# Reshaping a minibinder against a major capsid protein

## The starting design

The starting design is a helical minibinder of 91 residues, and its target is a major capsid protein.

Target sequence: MALQILDLATLTAMRQRVVTIEQFWRAFFPRQINFETPYIDFERANRRYKSLAPFVAPNVQGRVVRRQGSKMERLSPAYIKMKAPVDASMVIQRVPGEAPYQPLTNAQRRLAVIGEIMREHDTRYQNRLEWLAAQAVINATVTISGEDYPAQTVNFNRDPSLTVVLAGAAKWDQATAKPLLDLRSARRNAFELSGSKIKRIIFGTNAWELFATRMGFDNPQSGNLLDTRFRGSETDISRVLEGFDGAEFVGYVQGRNGQGQLECWVYSQSYDDENGVSQDFLNPNDVVGIGAVDGVQMFGAIHDAEAGYRAMSYFQKNWVENDPSVEYILGQSAPLMVPGEPNATFRIRVA

Starting binder: SLMDFLKKAEEQVEYMLENVGEDVEENFQKLIAYIDAIYALLGKDPDLALLFVFANMYFNSIIRGDKKAGRKSLEEALQAVRRLIAQEEAS

Computed backbone of the complex, before any changes:
Amino acid sequence: MALQILDLATLTAMRQRVVTIEQFWRAFFPRQINFETPYIDFERANRRYKSLAPFVAPNVQGRVVRRQGSKMERLSPAYIKMKAPVDASMVIQRVPGEAPYQPLTNAQRRLAVIGEIMREHDTRYQNRLEWLAAQAVINATVTISGEDYPAQTVNFNRDPSLTVVLAGAAKWDQATAKPLLDLRSARRNAFELSGSKIKRIIFGTNAWELFATRMGFDNPQSGNLLDTRFRGSETDISRVLEGFDGAEFVGYVQGRNGQGQLECWVYSQSYDDENGVSQDFLNPNDVVGIGAVDGVQMFGAIHDAEAGYRAMSYFQKNWVENDPSVEYILGQSAPLMVPGEPNATFRIRVA
Amino acid sequence: SLMDFLKKAEEQVEYMLENVGEDVEENFQKLIAYIDAIYALLGKDPDLALLFVFANMYFNSIIRGDKKAGRKSLEEALQAVRRLIAQEEAS
Repeated sequence: MALQILDLATLTAMRQRVVTIEQFWRAFFPRQINFETPYIDFERANRRYKSLAPFVAPNVQGRVVRRQGSKMERLSPAYIKMKAPVDASMVIQRVPGEAPYQPLTNAQRRLAVIGEIMREHDTRYQNRLEWLAAQAVINATVTISGEDYPAQTVNFNRDPSLTVVLAGAAKWDQATAKPLLDLRSARRNAFELSGSKIKRIIFGTNAWELFATRMGFDNPQSGNLLDTRFRGSETDISRVLEGFDGAEFVGYVQGRNGQGQLECWVYSQSYDDENGVSQDFLNPNDVVGIGAVDGVQMFGAIHDAEAGYRAMSYFQKNWVENDPSVEYILGQSAPLMVPGEPNATFRIRVA
Repeated sequence: SLMDFLKKAEEQVEYMLENVGEDVEENFQKLIAYIDAIYALLGKDPDLALLFVFANMYFNSIIRGDKKAGRKSLEEALQAVRRLIAQEEAS
């Protein structure tokens, strides 16, 4: 994944939109860890080192300092399993792009069909990983469900105060709204809970329109300035994000009285659910603050003897079934996107 | 450009042929990244599908400990990417 994200960033200007969902949210999960056990064991590090060293008399043995917030978390990974048949009509038919005067052998045609199906499944798998990352950052929880899969929820235990739902006169569509105060309060809260200073703010499309309206960036009397010059470096995650089509850098917003500079983005990419219905990754009325998440892409063991029950990111195979006599393609993964510090994020529903 | 990514994919396969079984997941992911880039520019193509399936067959061969099958898969992958390069040079 980190390599794929970098490659996708260099290629985003040339890709067809229907082929690949950009891996925006996965950019915040740069590390990959494979787990050989059926569960992903995770020790949440304490991000707040506010405890004081104890005083002791000089002739007393030093005190053992207990790690705060450190406890074992056992997370149940999602299990992805995609199976598709390869029927005889697919093998007999011409493959896309096959030249009439340079036909493939029957063996090559069969493998090309298998390759196309495997590629389609790999794309759906990457889209699911992006969905998992989005859920982990935006909501700090992921609900895993399917037709034959009982709903299960993985909670990353972001402090409830970092999930804000504005009500009544506080909503950003109201004349009484104070959007910079809302952002300042969430950022201060996240800093107190995580030690992370959140500078990057991701707006849903409607949330940005409401914010910009309340800020009055086009009115010099407002005192609020929008600096639209992008200044990310090549090694900065903001530079990686700048390469995506589904997220637009809209500017830096300066606060008052040392509030600091906010790096603002608008995110609008969607995905198709299992029923073919378009869904937004980020609700248009949501605002997400992202600091030092230190995310980890965790992959559990593949429950398949041909994979040796090894932990790996993705395993695909094909075989011929005896009854019915049909070739099948199977892809499997046990993934979870784990924020190392979920309190380094917040979400505000602004309308 | 398309030709740049085709050449990078060829170089990656050649490197993997010289280093069969080494850093298998990293090298596989690099090759897949180049294949993804080629799909974005070229769309569907039967030789690209062959390149992809042979990359997967290499990975599966190495995880089961069969370096001979893995090498054979990479040789087929190399031929597929070379046919793609020849087609692009001809257009």

The binder's third helix lies against a target helix that includes Leu111, Ala112, Gly115 and Met118, and its far end reaches target Ala307, Arg310, Met312 and Phe315. From the second helix, binder Asp36 forms a salt bridge with target Arg119.

All structures and binding effects described here are computed by a model, not measured. Each design applies its replacements to the running best, initially the starting design.

## Gln29 to Tyr, Ile63 to Arg

Binder Gln29 only grazes target Gln4 and Ser313. Ile63 rests against target Ala307, Arg310 and Met312, and its backbone hydrogen-bonds to Arg310.

In this model, the pair appears to leave the binder far worse at binding, so it is discarded. Tyr29 finds no stable partner, Arg63 merely brushes target Met312, and binder Phe59 loses that methionine. A positive charge may be unwelcome beside target Arg310, although neither replacement is tested alone.

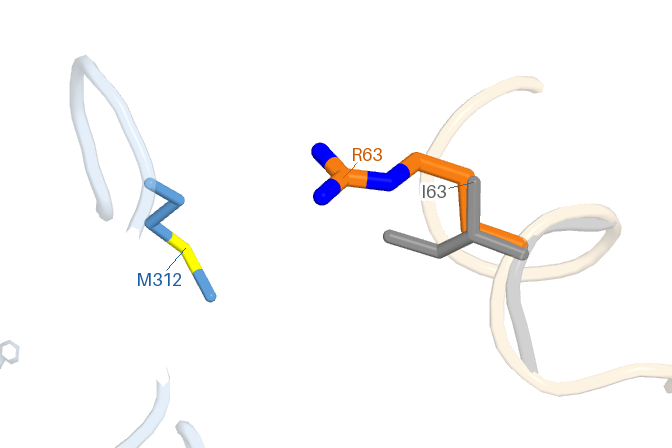
Ile63 to Arg near target Met312, with the old binder overlaid on the new pose; in close-ups the old side chain is gray, the new one orange and target residues blue. The close-ups each come from a single predicted structure, whose polar contacts are dashed; the text follows the consensus of the predictions, so the two can differ.

## Glu25 to Leu, Leu50 to Val, Phe52 to Ser, Ile63 to Phe

Binder Glu25 hardly reaches target Asn34. In the third helix, Leu50 lies against target Gln108, Leu111 and Ala112, Phe52 covers target Gly115, Met118 and Arg119, and Ile63 sits by target Arg310.

There is reason to expect much weaker binding, and the design is dropped. The model cannot place it reliably, so its contacts are unknown. Shrinking Leu50 and Phe52 plausibly strips away nonpolar surface that seats the helix.

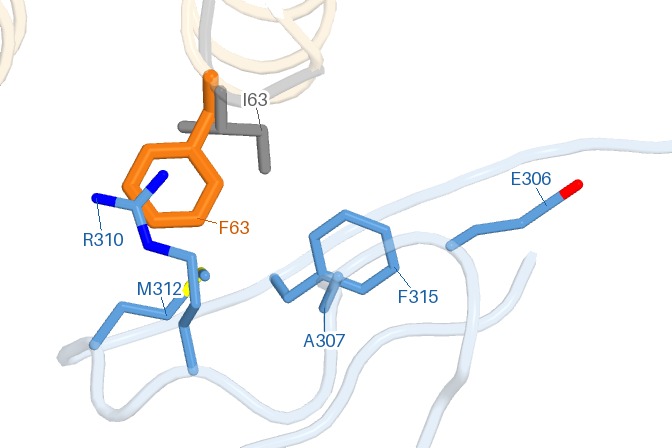
Ile63 to Phe, overlaid on the earlier design's pose, with target Glu306, Ala307, Arg310, Met312 and Phe315.

## Ile32 to Lys, Asp45 to Asn

Binder Ile32, in the second helix, has no lasting target contact. Asp45, in the following loop, skims target Pro96 and Glu116.

Predicted affinity goes up, and this design becomes the running best. The pose shifts, and Lys32 forms a salt bridge with target Asp122, despite lying near target Arg119. Asn45 holds no contact. The new charge pair may help, as may removing a negative charge near target Glu116.

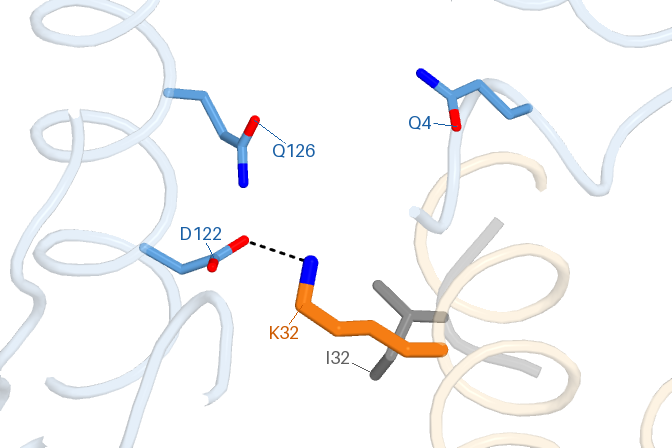
Ile32 to Lys, with target Gln4, Asp122 and Gln126.

## Tyr39 to Phe, Pro46 to Leu, Phe59 to Arg

Binder Tyr39 leans on target Arg119. Pro46, at the start of the third helix, meets the target loop from Val95 to Gly97, and Phe59 touches target Met312.

If the binder takes on these replacements, its engagement will likely be severely impaired, so none is kept. Phe39 retains its partner, and Arg59 hydrogen-bonds to the backbone of target Tyr314. Leu46 instead meets target Leu104 and Ala112, the pose moves, and binder Lys44 loses a salt bridge to target Glu120. Proline's compact ring may suit the target loop better than leucine.

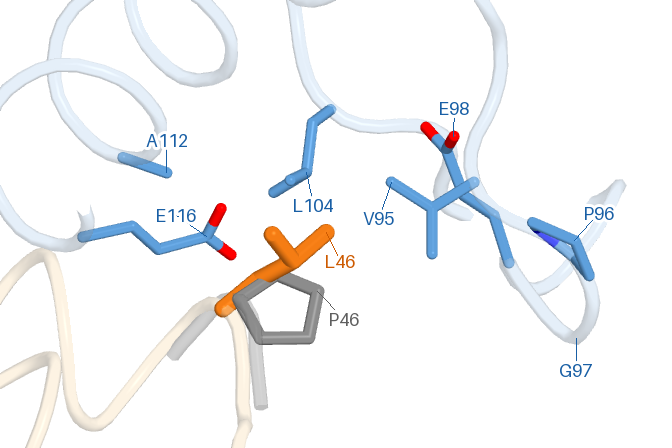
Pro46 to Leu, with target Val95, Pro96, Gly97, Leu104 and Ala112.

## Gln29 to Trp, Ala40 to Ser, Leu42 to Gln, Asn56 to Tyr

Binder Gln29 brushes target Ser313, Ala40 touches target Val18, Leu42 has no regular partner, and Asn56 contacts target Met118.

Our model estimates that these replacements diminish binding, and the running best stands. Trp29, Ser40 and Gln42 make no persistent contacts, while Tyr56 lies against target Gln316. The binder shifts, breaking the bridge from its Lys44 to target Glu120. The added ring at position 56 perhaps displaces it.

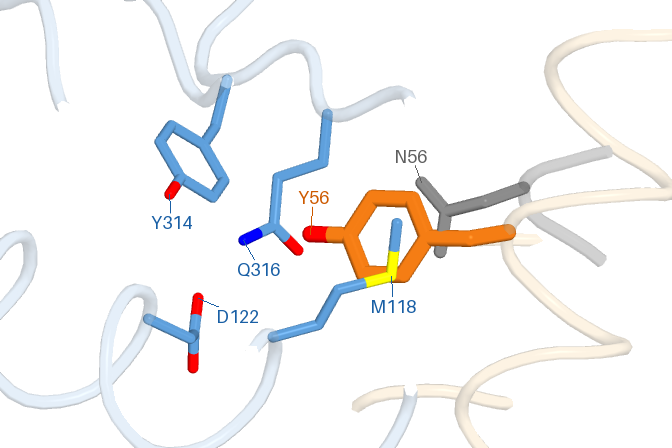
Asn56 to Tyr, with target Met118, Asp122, Tyr314 and Gln316.

## Ala49 to Asn, Phe54 to Tyr, Phe59 to Arg

All these positions lie in the binder's third helix. Ala49 faces target Ala112 and Gly115, Phe54 touches target Leu111, and Phe59 meets target Met312.

In this model, the combination appears to improve binding, and it becomes the running best. Asn49 additionally reaches target Glu116, Tyr54 stays on Leu111, and Arg59 again hydrogen-bonds to the backbone of target Tyr314. Arginine is a long hydrogen-bond donor, well suited to exposed backbone carbonyls. Its earlier appearance in a poorer design shows how accompanying replacements can obscure one residue's effect.

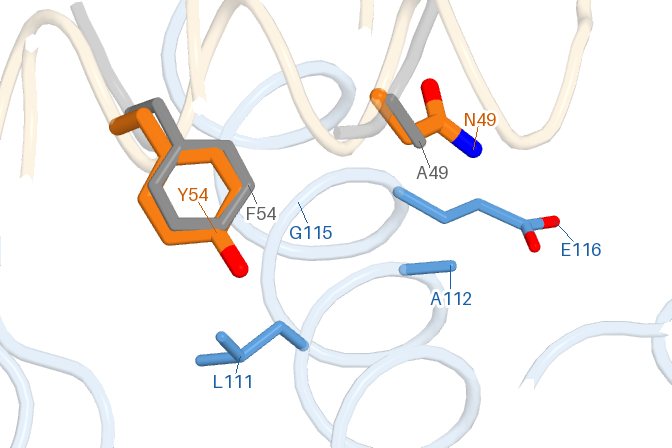
Ala49 to Asn and Phe54 to Tyr, with target Leu111, Ala112, Gly115 and Glu116.

## Glu25 to Leu, Val53 to Tyr, Arg83 to Lys, Ala90 to Met

Binder Glu25 now skims target Met312 and Ser313, and Val53 contacts target Leu111. In the fourth helix, Arg83 grazes target Gln102 and Gln108, while Ala90 has no settled contact.

There is reason to expect stronger binding, and this design is carried forward. Tyr53 spreads across target Leu111, Ile114 and Met118, while Leu25 settles against target Arg310 and Met312. Lys83 and Met90 make little or no contact. Binder Gln29 gains a hydrogen bond to target Gln32, and Arg59 now lies on target Phe315 and bonds to the Gln316 backbone, although binder Asn56 loses Met118. Fuller coverage of nonpolar surface probably explains the gain.

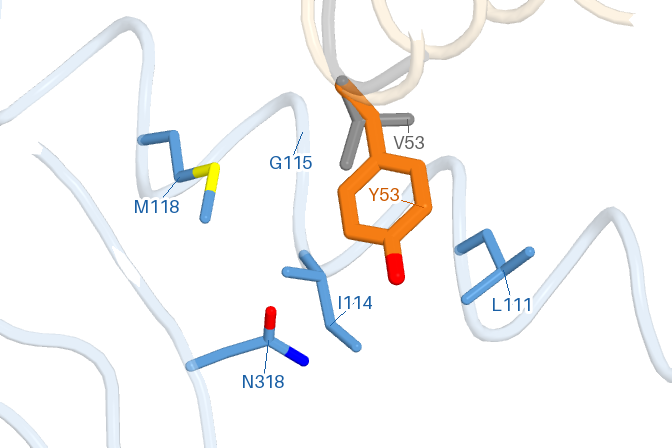
Val53 to Tyr, with target Leu111, Ile114, Gly115, Met118 and Asn318.

## Tyr39 to Trp, Arg59 to Ser, Ile63 to Ser, Lys83 to Tyr

Binder Tyr39 rests on target Arg119, Arg59 engages target Phe315 and Gln316, and Ile63 touches target Ala307. Lys83 lightly contacts target Gln102, Pro103 and Gln108.

Predicted affinity falls sharply, and the design is set aside. Trp39 keeps its partner and Tyr83 hydrogen-bonds to target Gln102, but both serines lose hold of the target. The pose shifts, and binder Leu25, Gln29 and Lys44 lose contacts. Serine is probably too short to anchor this end of the third helix.

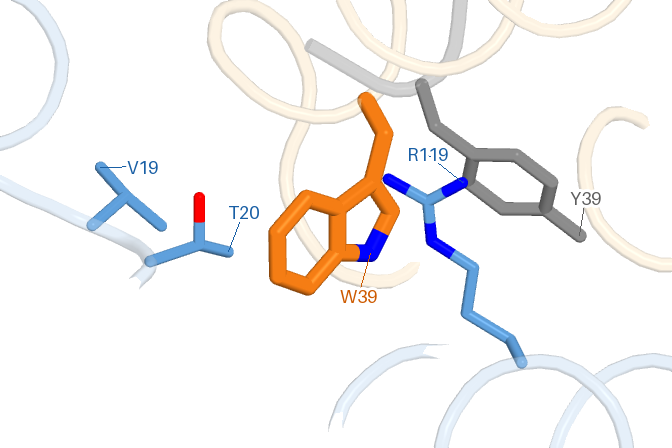
Tyr39 to Trp, with target Val19, Thr20 and Arg119.

## Gln29 to Glu, Tyr53 to Phe

Binder Gln29 hydrogen-bonds to target Gln32, and Tyr53 covers target Leu111, Ile114 and Met118.

With these replacements, engagement will likely be preserved, and the running best is retained. Glu29 bonds to target Ser313 instead, and Phe53 covers the same patch as tyrosine. The ring therefore seems to matter more than its hydroxyl.

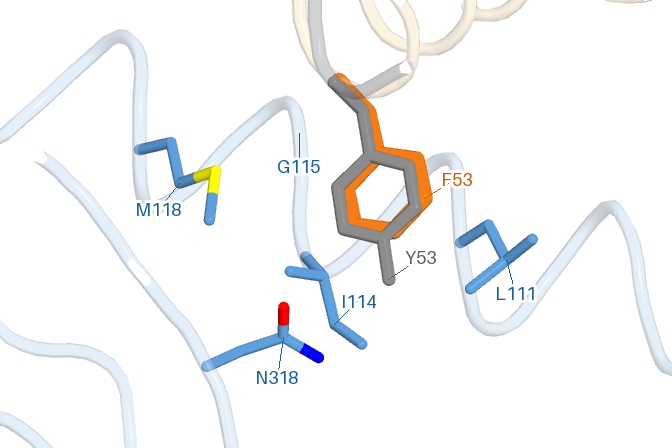
Tyr53 to Phe, with target Leu111, Ile114, Gly115, Met118 and Asn318.

## Asn49 to Lys, Leu50 to Arg, Tyr53 to Ile, Arg59 to Phe

Binder Asn49, Leu50 and Tyr53 line the target helix between Gln108 and Met118, while Arg59 engages the target strand at Phe315 and Gln316.

Our model estimates greatly diminished binding, and the replacements are discarded. No dependable pose emerges. Long, charged side chains at positions 49 and 50 may fit poorly where the helices approach closely.

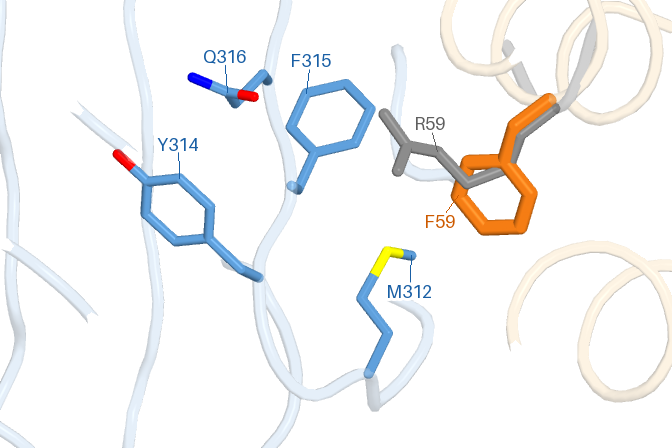
Arg59 to Phe, overlaid on the earlier design's pose, with target Met312, Tyr314, Phe315 and Gln316.

## Asn49 to Ala, Tyr54 to Phe

These replacements restore starting residues. Binder Asn49 touches target Ala112, Gly115 and Glu116, and Tyr54 touches target Leu111.

In this model, the binder appears no better or worse at binding, so the running best stays. Ala49 and Phe54 keep the same partners. This suggests that Arg59 supplied the earlier gain when all three arrived together, although the surrounding sequence has since changed.

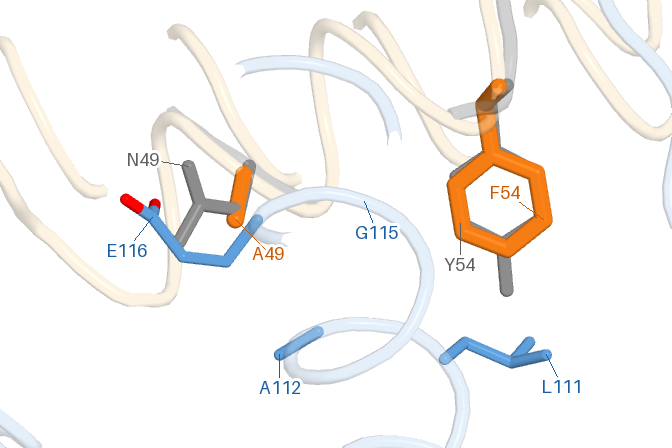
Asn49 to Ala and Tyr54 to Phe, with target Leu111, Ala112, Gly115 and Glu116.

## Leu50 to Asn, Tyr54 to Met

Binder Leu50 and Tyr54 both contact target Leu111, with Leu50 also reaching target Gln108 and Ala112.

There is reason to expect far weaker binding, and the pair is dropped. Asn50 hydrogen-bonds to the backbone of target Ala112 but gives up leucine's packing, and Met54 scarcely reaches Leu111. The polar bond apparently cannot repay the lost hydrophobic contact.

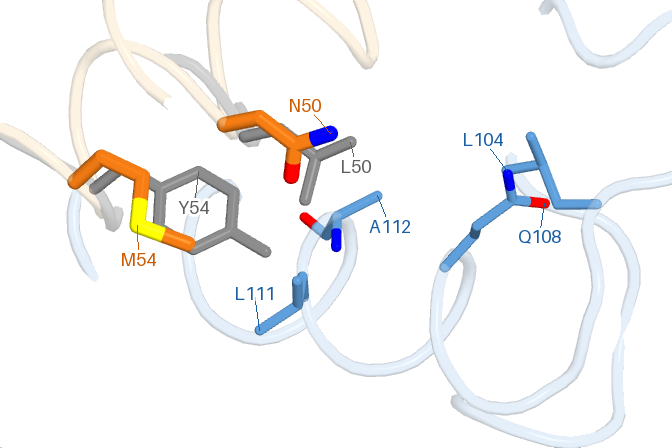
Leu50 to Asn and Tyr54 to Met, with target Leu104, Gln108, Leu111 and Ala112.

## Asn49 to Ala, Tyr53 to Val, Arg59 to Phe, Lys83 to Arg

These also restore starting residues. Binder Asn49 and Tyr53 lie along the target helix, Arg59 holds target Phe315 and Gln316, and Lys83 skims the target near Gln102.

Predicted affinity goes down, leaving the running best in place. Ala49 keeps its contacts and Arg83 remains peripheral. Val53 touches target Leu111 and Gly115 but not Ile114 or Met118, while Phe59 meets target Met312 and Phe315 without the backbone hydrogen bond. Binder Leu25 and Gln29 also lose contacts, though Asn56 regains Met118. Positions 53 and 59 are the likeliest causes.

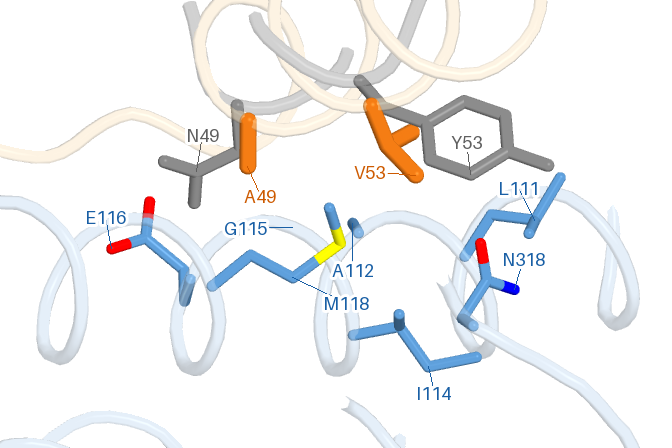
Tyr53 to Val and Asn49 to Ala, with target Leu111, Ala112, Ile114, Gly115, Glu116 and Met118.

## The resulting design

The best design overall is the one that introduces Leu25, Tyr53, Lys83 and Met90, inheriting Lys32, Asn45, Asn49, Tyr54 and Arg59. It is predicted to bind far better than the starting design, with a confidently modelled interface.

Final binder: SLMDFLKKAEEQVEYMLENVGEDVLENFQKLKAYIDAIYALLGKNPDLNLLFYYANMYRNSIIRGDKKAGRKSLEEALQAVRKLIAQEEMS

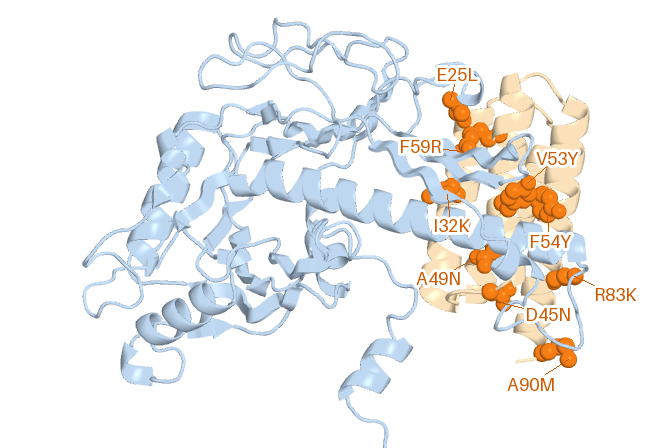
The final complex, with the target pale blue, the binder pale orange and side chains that differ from the start as orange spheres.

## What this target wants

The predictions favor nonpolar coverage of target Leu111, Ile114 and Met118, using binder Leu50, Phe52 and either tyrosine or phenylalanine at 53 and 54. Alanine or asparagine serves at binder position 49, and Pro46 suits the target loop. Near target Ala307 to Gln316, they favor Leu25, Ile63 and backbone hydrogen bonds from Arg59 and Asn60. Binder Lys32, Asp36 and Lys44 complement target Asp122, Arg119 and the Glu116 and Glu120 pair, respectively.

The predictions discourage shrinking Leu50 or Phe52, putting polar or charged residues at binder position 50, replacing Ile63, and adding bulk at 46 or 56. These cautions are inferences, since every design changes several residues at once.